# Fitting a nanobody to a SprT-like domain

How can one binder satisfy exposed aromatic rings, a strand's backbone and a cluster of histidines and carboxylates? This site on a SprT-like domain-containing protein puts them side by side, so covering its greasy surface risks burying polar groups without partners.

Target: MVLLTKQNLRKLYACFVRLPPFCNYRMPAPHKVTFKVVNDLDTYGWFVNDPPRIEISRLCEDFEKINETLLHEMIHCMLWYNKHKDFDAHGDKFNKYAEIVCNLYGYDKEEF

Starting nanobody: QVQLVESVGGLVQPGDSLRLSCAASGPRFSINIKAWFRQVPGKEREFVSHIFYDGSTKYADSVEGRFTISRDSAKRTVYLQMNTLAPEDTAAYYCAASYSSNINATRPEDYASWGQGTLVTVSS

Backbone model:
């Protein structure tokens, strides 16, 4: 089991930016993104802009949930970095990339 | 999408207190803001209060000092404690959730998910 640490999250991010769909878009370099592990009992993760930060909750109890959550927040990060004003919404642009990610990595669109 | 269910409201007298709750179920991604709005029939929904994921809060001027928003993350529940209720507080109260990172998100358009609403009546 991969330990949920900010160092491991950065390594996973660095891997995912080289994979579809993110390899087709500009993404912040891994060292320019802050990663945090938090103790939230409700929400799996968040993306916060300026400066870019991804937070993942210890509510994520396995590697699959960590990856799913990180990929979810990377869509917000991608949209923000590419100057979409609706980067923090689950609107049409987010849903387009959410569907691609779910299809590629095998996640449930209704839960993603 | 996250589902939101408000507690039963009520009929109260001026000066009374009432506590509303809103329980969330379903997806657990990127919910940055949980809020309360209210609506008087024939008028638009108006902002009452919200709580950001980091715990910071915001209140409409008309309720500040009387209402308190809080949350219990383990129960996935947000609360609105309403003190010193007045007839002008009579409205349908709605719970809402937003993915927005903007702490000034006070318009109904900023919120993606909504409860069905609960009526609070303060007798005149």

All structures here, and all verdicts on binding, are computed rather than measured. Numbering runs sequentially along each chain, and mutations are always in the binder.

Initially, the binder's CDR1 loop lies along target Tyr44, Gly45 and Trp46, CDR2 meets Trp46, and CDR3 reaches Asp88 and His90. Each round mutates the reference, the best design so far.

## Round 1: Asn32→Leu + Ser101→Gln

Problem: What do a greasier CDR1 residue and a longer CDR3 side chain bring?

Solution: Predicted affinity falls. Asn32 only grazes target Trp46, while Ser101 hydrogen-bonds to target Asn49 and Asp88. Glutamine may overreach those partners, but the variant cannot be placed reliably.

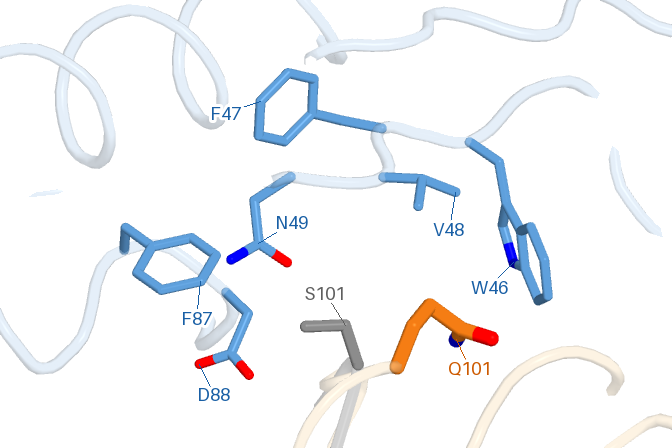
Ser101→Gln near target Asn49 and Asp88, with the old side chain gray, the new orange and target residues blue. Only one of the repeated predictions is pictured each time, with dashes for its possible hydrogen bonds; the text counts only contacts that most of the models share.

## Round 2: Phe29→Leu + Tyr99→Val

Problem: Can aliphatic side chains replace rings in CDR1 and CDR3?

Solution: The pair is computed to be unfavorable. Phe29 nestles among target Tyr44, Glu68, Thr69, His72 and Phe112, and Tyr99 rests on target His90. Smaller replacements plausibly cover less surface, though their placement is uncertain.

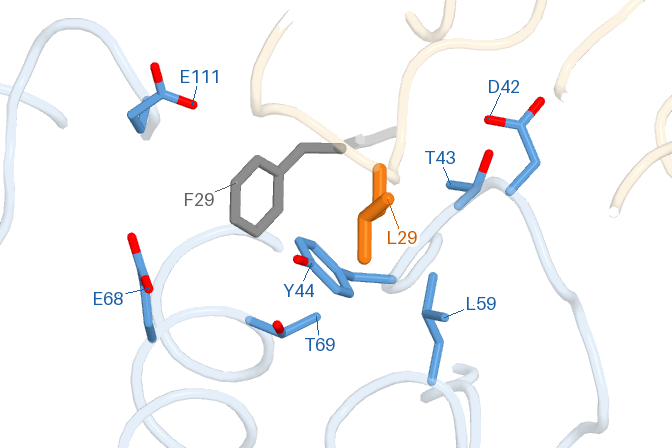
Phe29→Leu, overlaid on the earlier pose, near target Tyr44 and Thr69.

## Round 3: Ser30→His

Problem: How does an imidazole fare in place of this CDR1 hydroxyl?

Solution: The variant is predicted to bind more weakly. Ser30 hydrogen-bonds to target His72, Glu73 and His76 and pairs backbones with Gly45. No dependable model shows what histidine does instead.

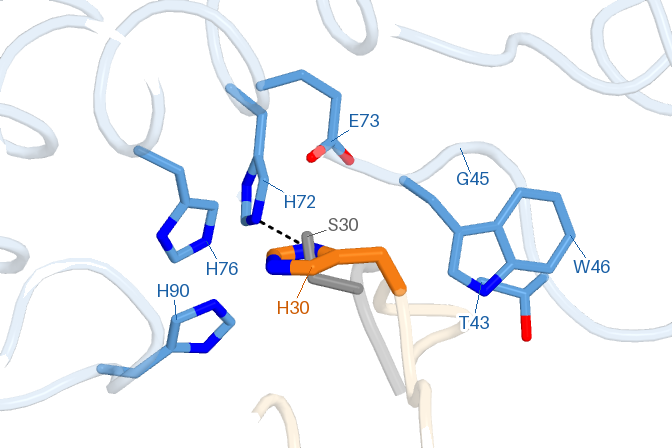
Ser30→His near target His72, Glu73 and His76.

## Round 4: Asn32→Phe + Tyr99→Trp

Problem: What does more aromatic surface in CDR1 and CDR3 do?

Solution: Predicted affinity rises sharply, and both mutations enter the reference. Phe32 lies against target Trp46 and Val48, a hydrophobic patch that asparagine hardly reaches. Trp99 keeps target His90 and adds Ala89, while binder Ser101 loses its backbone bond to target Asp88. Burying more nonpolar surface probably helps, but either mutation could be responsible.

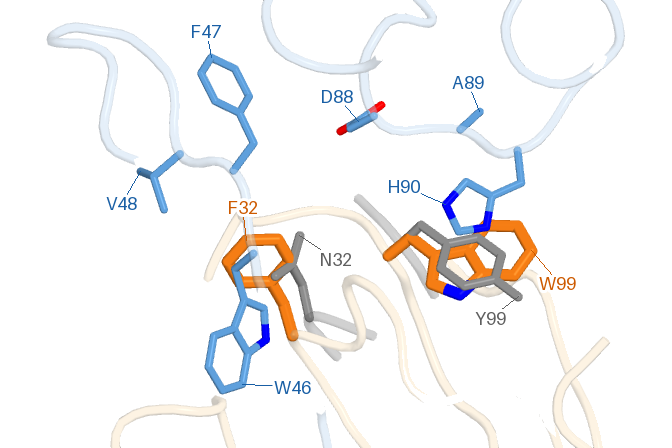
Asn32→Phe + Tyr99→Trp with target Trp46, Val48, Ala89 and His90.

## Round 5: Tyr53→Asn + Ser100→Gly

Problem: What follows from trimming side chains in CDR2 and CDR3?

Solution: The design is far inferior by the score. Asn53 still touches target Trp46 but lacks tyrosine's hydrogen bond to Glu55, and binder Arg28 loses its salt bridge to target Asp42. New links, from Gly100 to target Asp88 and binder Arg71 to target Asp40, apparently cannot compensate.

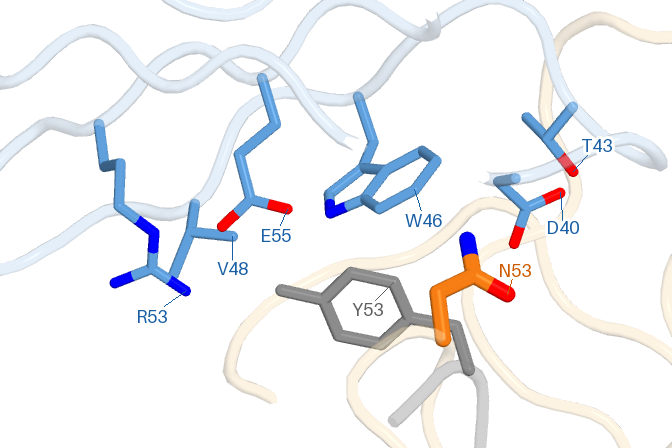
Tyr53→Asn near target Trp46 and Glu55.

## Round 6: Arg28→Thr

Problem: Does a short, neutral residue suit this CDR1 position?

Solution: Predicted affinity falls steeply. Arg28 forms a salt bridge with target Asp42, bonds to nearby backbone and lies along Tyr44 and Leu59. The variant has no trustworthy pose, but threonine presumably lacks the necessary reach and charge.

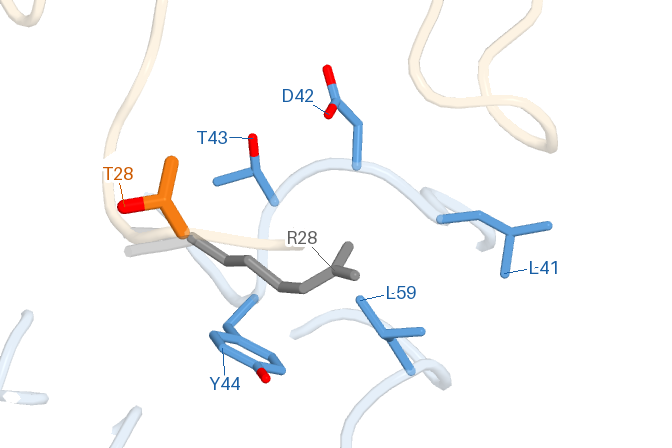
Arg28→Thr near target Asp42, Tyr44 and Leu59.

## Round 7: Phe29→Asn + Ser30→Thr

Problem: How do an amide and a branched hydroxyl serve CDR1?

Solution: The variant is predicted to bind worse. Asn29 leaves phenylalanine's pocket for target His90. Thr30 keeps serine's hydrogen bond to target Glu73 but not to His76. The vacated pocket is a likely cost.

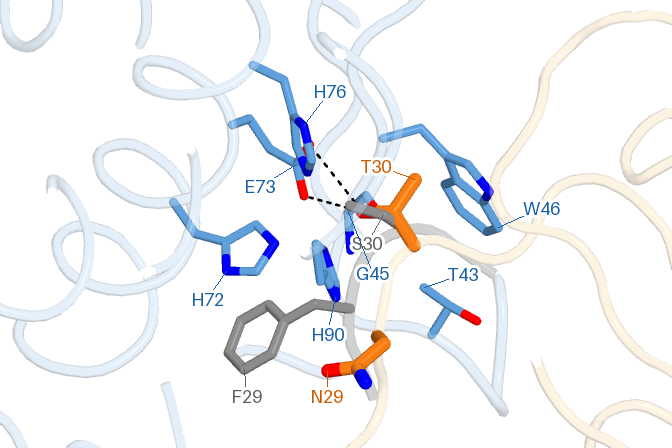
Phe29→Asn + Ser30→Thr near target Glu73, His76 and His90.

## Round 8: Phe32→Val

Problem: Is a small hydrophobe enough at position 32?

Solution: The mutation is computed to be strongly unfavorable. Phenylalanine spans target Trp46 and Val48, and valine is probably too short to do so. Its pose is unresolved, but this single change shows that position 32 matters.

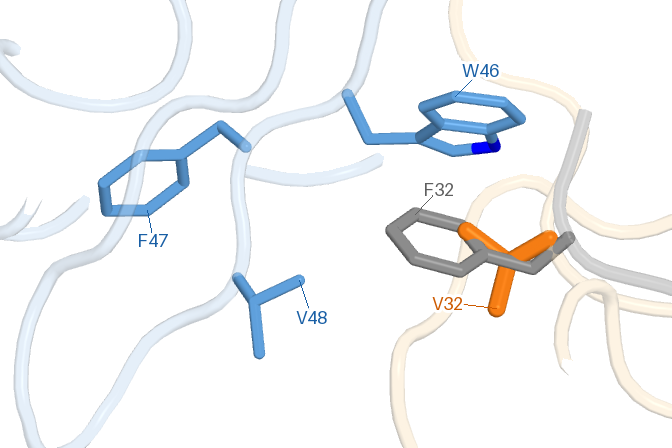
Phe32→Val near target Trp46 and Val48.

## Round 9: Phe29→His + Tyr53→His

Problem: What happens when two rings become smaller and more polar?

Solution: The pair is inferior by the score. His53 preserves tyrosine's contacts, while His29 keeps target Tyr44, Thr69 and His72 but gives up Glu68 and Phe112. It gains no hydrogen bond, so it may bury polar atoms without recompense.

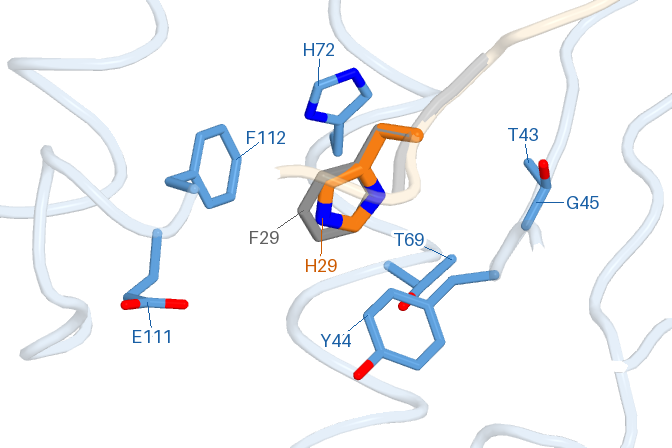
Phe29→His near target Tyr44, Thr69 and His72.

## Round 10: Phe29→Gln + Phe32→Ile

Problem: Can CDR1 trade both phenylalanines for ringless residues?

Solution: The design is predicted to bind much more weakly. Of the target's pocket, Gln29 retains only Tyr44 and His72, and Ile32 reaches target Trp46 but misses Val48. Thinner packing at both sites is the likely cause.

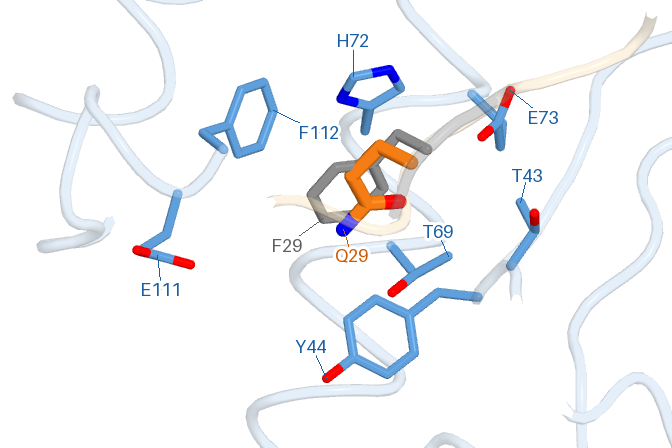
Phe29→Gln near target Tyr44 and His72.

## Round 11: Ser30→His

Problem: How does this histidine fare with Phe32 and Trp99 present?

Solution: Predicted affinity rises, and His30 joins the reference. It keeps serine's bonds to target Gly45 and Glu73, adds one to the Phe47 backbone, and fills space between Trp46, His76 and Asp88. The same mutation loses in round 3, so context matters: perhaps the added aromatics steady the loop.

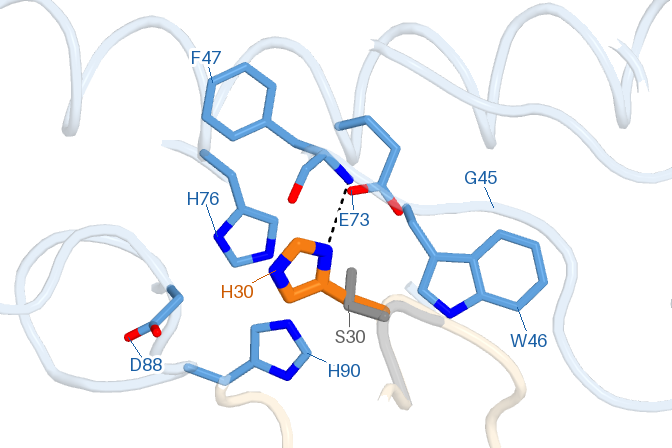
Ser30→His with target Phe47, Glu73, His76 and Asp88.

## Round 12: Phe29→His + Trp99→Tyr

Problem: What comes of adjacent histidines, with tyrosine restored in CDR3?

Solution: The design is predicted to bind more tightly, and both mutations carry forward. Unlike phenylalanine, His29 hydrogen-bonds to target Thr69 and the Glu111 backbone, while keeping most of the pocket contacts. Those bonds, absent in round 9, may pay for burying a polar ring. Tyr99 gives up target Ala89, and binder Ser101 regains its backbone bond to target Asp88. Neither mutation can be credited alone.

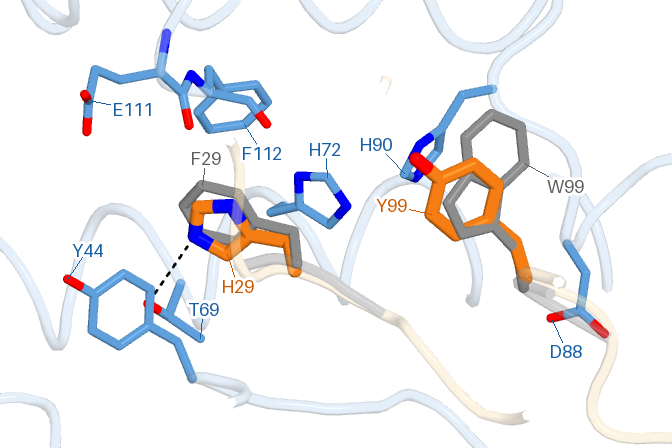
Phe29→His + Trp99→Tyr with target Thr69, His90 and Glu111.

## Round 13: Phe32→Tyr

Problem: What difference does one hydroxyl make?

Solution: Predicted affinity falls sharply. Tyr32 loses target Val48 and bonds to the Phe47 backbone, while binder His30 loses its bonds to that backbone and to target Asp88. The hydroxyl seems to compete for a neighbor's partner.

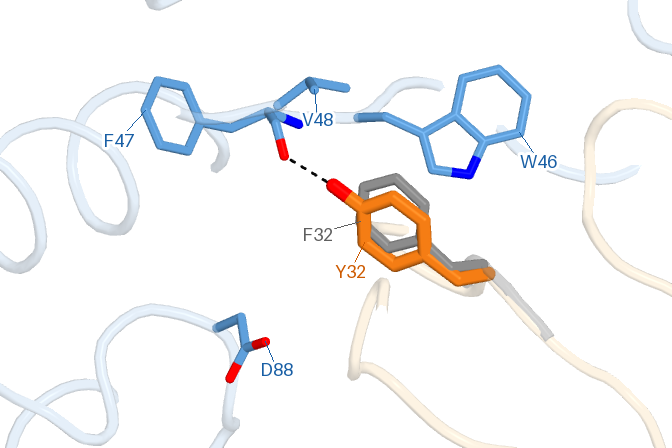
Phe32→Tyr near target Trp46, Phe47 and Val48.

## Round 14: Pro27→Val + Tyr99→Ile

Problem: Do branched hydrophobes suit these CDR1 and CDR3 positions?

Solution: The pair is far inferior by the score. Ile99 adds target Asp88 and Ala89 to its His90 contact, while Val27 loses proline's faint touch on target Glu110 and Glu111. Binder Arg28, His29 and His30 each lose an interaction, hinting that proline shapes their loop.

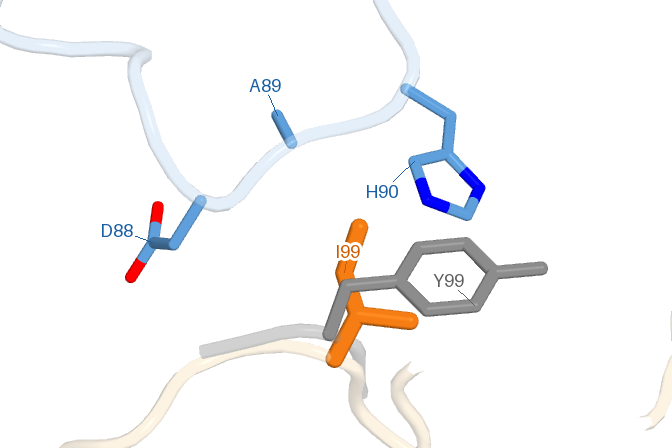
Tyr99→Ile near target Asp88, Ala89 and His90.

## Round 15: Ser101→His

Problem: What does a ring do at this CDR3 position?

Solution: Predicted affinity is essentially unchanged, so the reference keeps serine. A backbone hydrogen bond to target Asp88 gives way to contact with Val48, apparently an even trade.

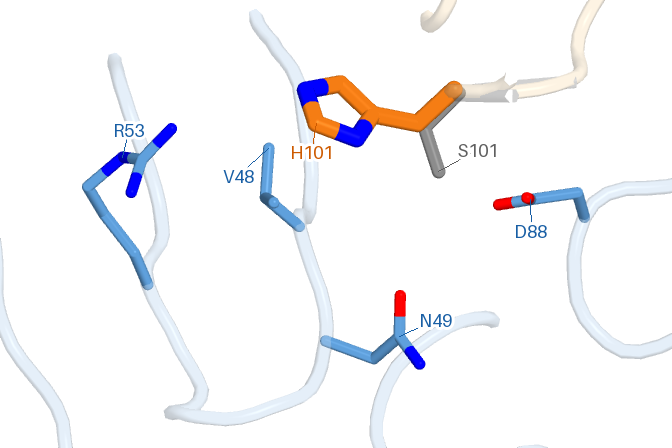
Ser101→His near target Val48 and Asp88.

## Round 16: Phe32→Leu + Tyr99→Gln

Problem: Can flexible side chains stand in for these rings?

Solution: The variant is predicted to bind far worse. Gln99 still meets target His90, but Leu32 holds only target Trp46, as isoleucine does. Binder Tyr53 picks up target Val48 and loses its Glu55 bond, suggesting that the disturbance spreads.

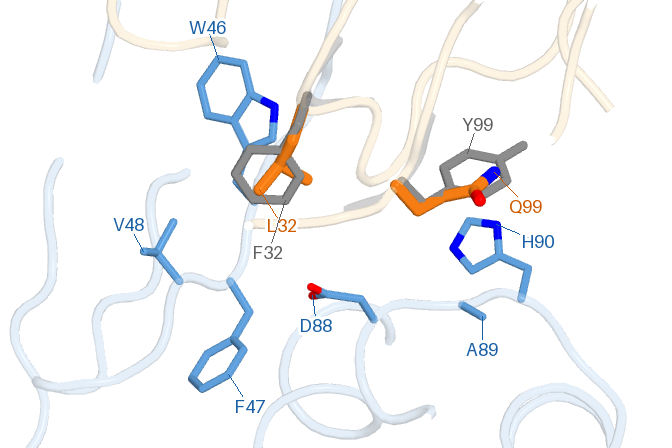
Phe32→Leu + Tyr99→Gln near target Trp46, Val48 and His90.

## Round 17: His29→Lys + Phe32→Lys

Problem: How do positive charges fare near the target's carboxylates?

Solution: They are computed to be unfavorable. Lys29 forms a salt bridge with target Glu68, and Lys32 with target Asp88. However, Lys29 sits near target Lys65, and Lys32 abandons target Val48. Repulsion, lost packing and the cost of stripping water from charges may outweigh the bridges.

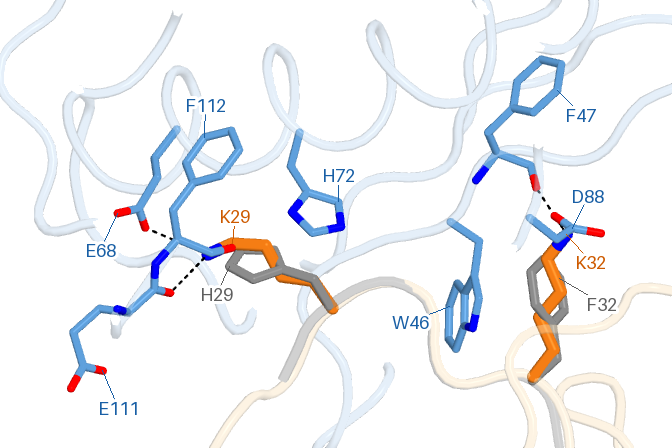
His29→Lys + Phe32→Lys near target Trp46, Glu68 and Asp88.

## Round 18: His29→Arg + His30→Ser

Problem: What about arginine beside the original serine?

Solution: Predicted affinity falls a long way. Arg29 pairs with target Glu68 but also approaches the positive Lys65. Ser30 keeps the bonds to target Gly45 and Glu73, yet forfeits histidine's packing and its bonds to Phe47 and Asp88. Both changes may contribute.

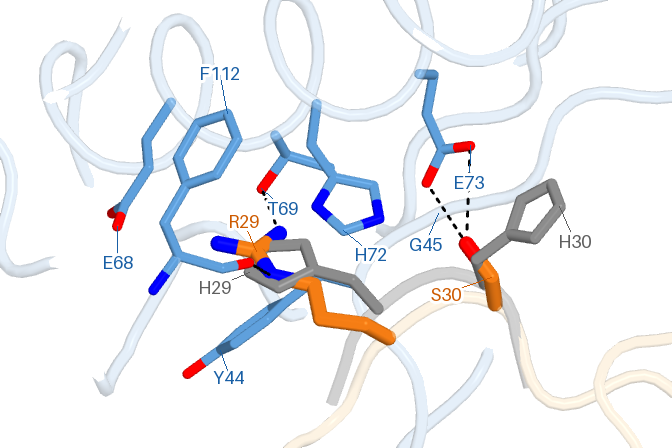
His29→Arg + His30→Ser near target Gly45, Glu68 and Glu73.

## The resulting design

The best design overall comes from round 12. It differs from the start by Phe29→His + Ser30→His + Asn32→Phe and is predicted to bind far better, with a confidently modelled interface.

Final nanobody: QVQLVESVGGLVQPGDSLRLSCAASGPRHHIFIKAWFRQVPGKEREFVSHIFYDGSTKYADSVEGRFTISRDSAKRTVYLQMNTLAPEDTAAYYCAASYSSNINATRPEDYASWGQGTLVTVSS

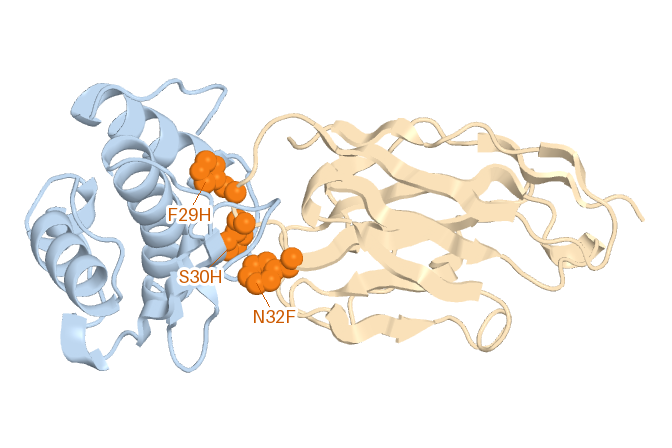
The final complex, with the target pale blue, the binder pale orange and side chains that differ from the start as orange spheres.

## What this target wants

The predictions favor an interface carried by CDR1. Binder position 28 suits a long cation that reaches target Asp42. Positions 29 and 30 suit rings that both pack and hydrogen-bond, although histidine's success at each depends on the surrounding sequence. Position 32 prefers phenylalanine across target Trp46 and Val48, and every variant that replaces it scores lower.

In support, the favored design keeps binder Tyr53 against target Trp46 and Glu55, and an aromatic at 99 against target His90. Position 101 accepts serine or histidine.

The predictions argue against shortening Arg28, shrinking or hydroxylating Phe32, and trading snug rings for salt bridges. A new contact is worth judging by what it displaces.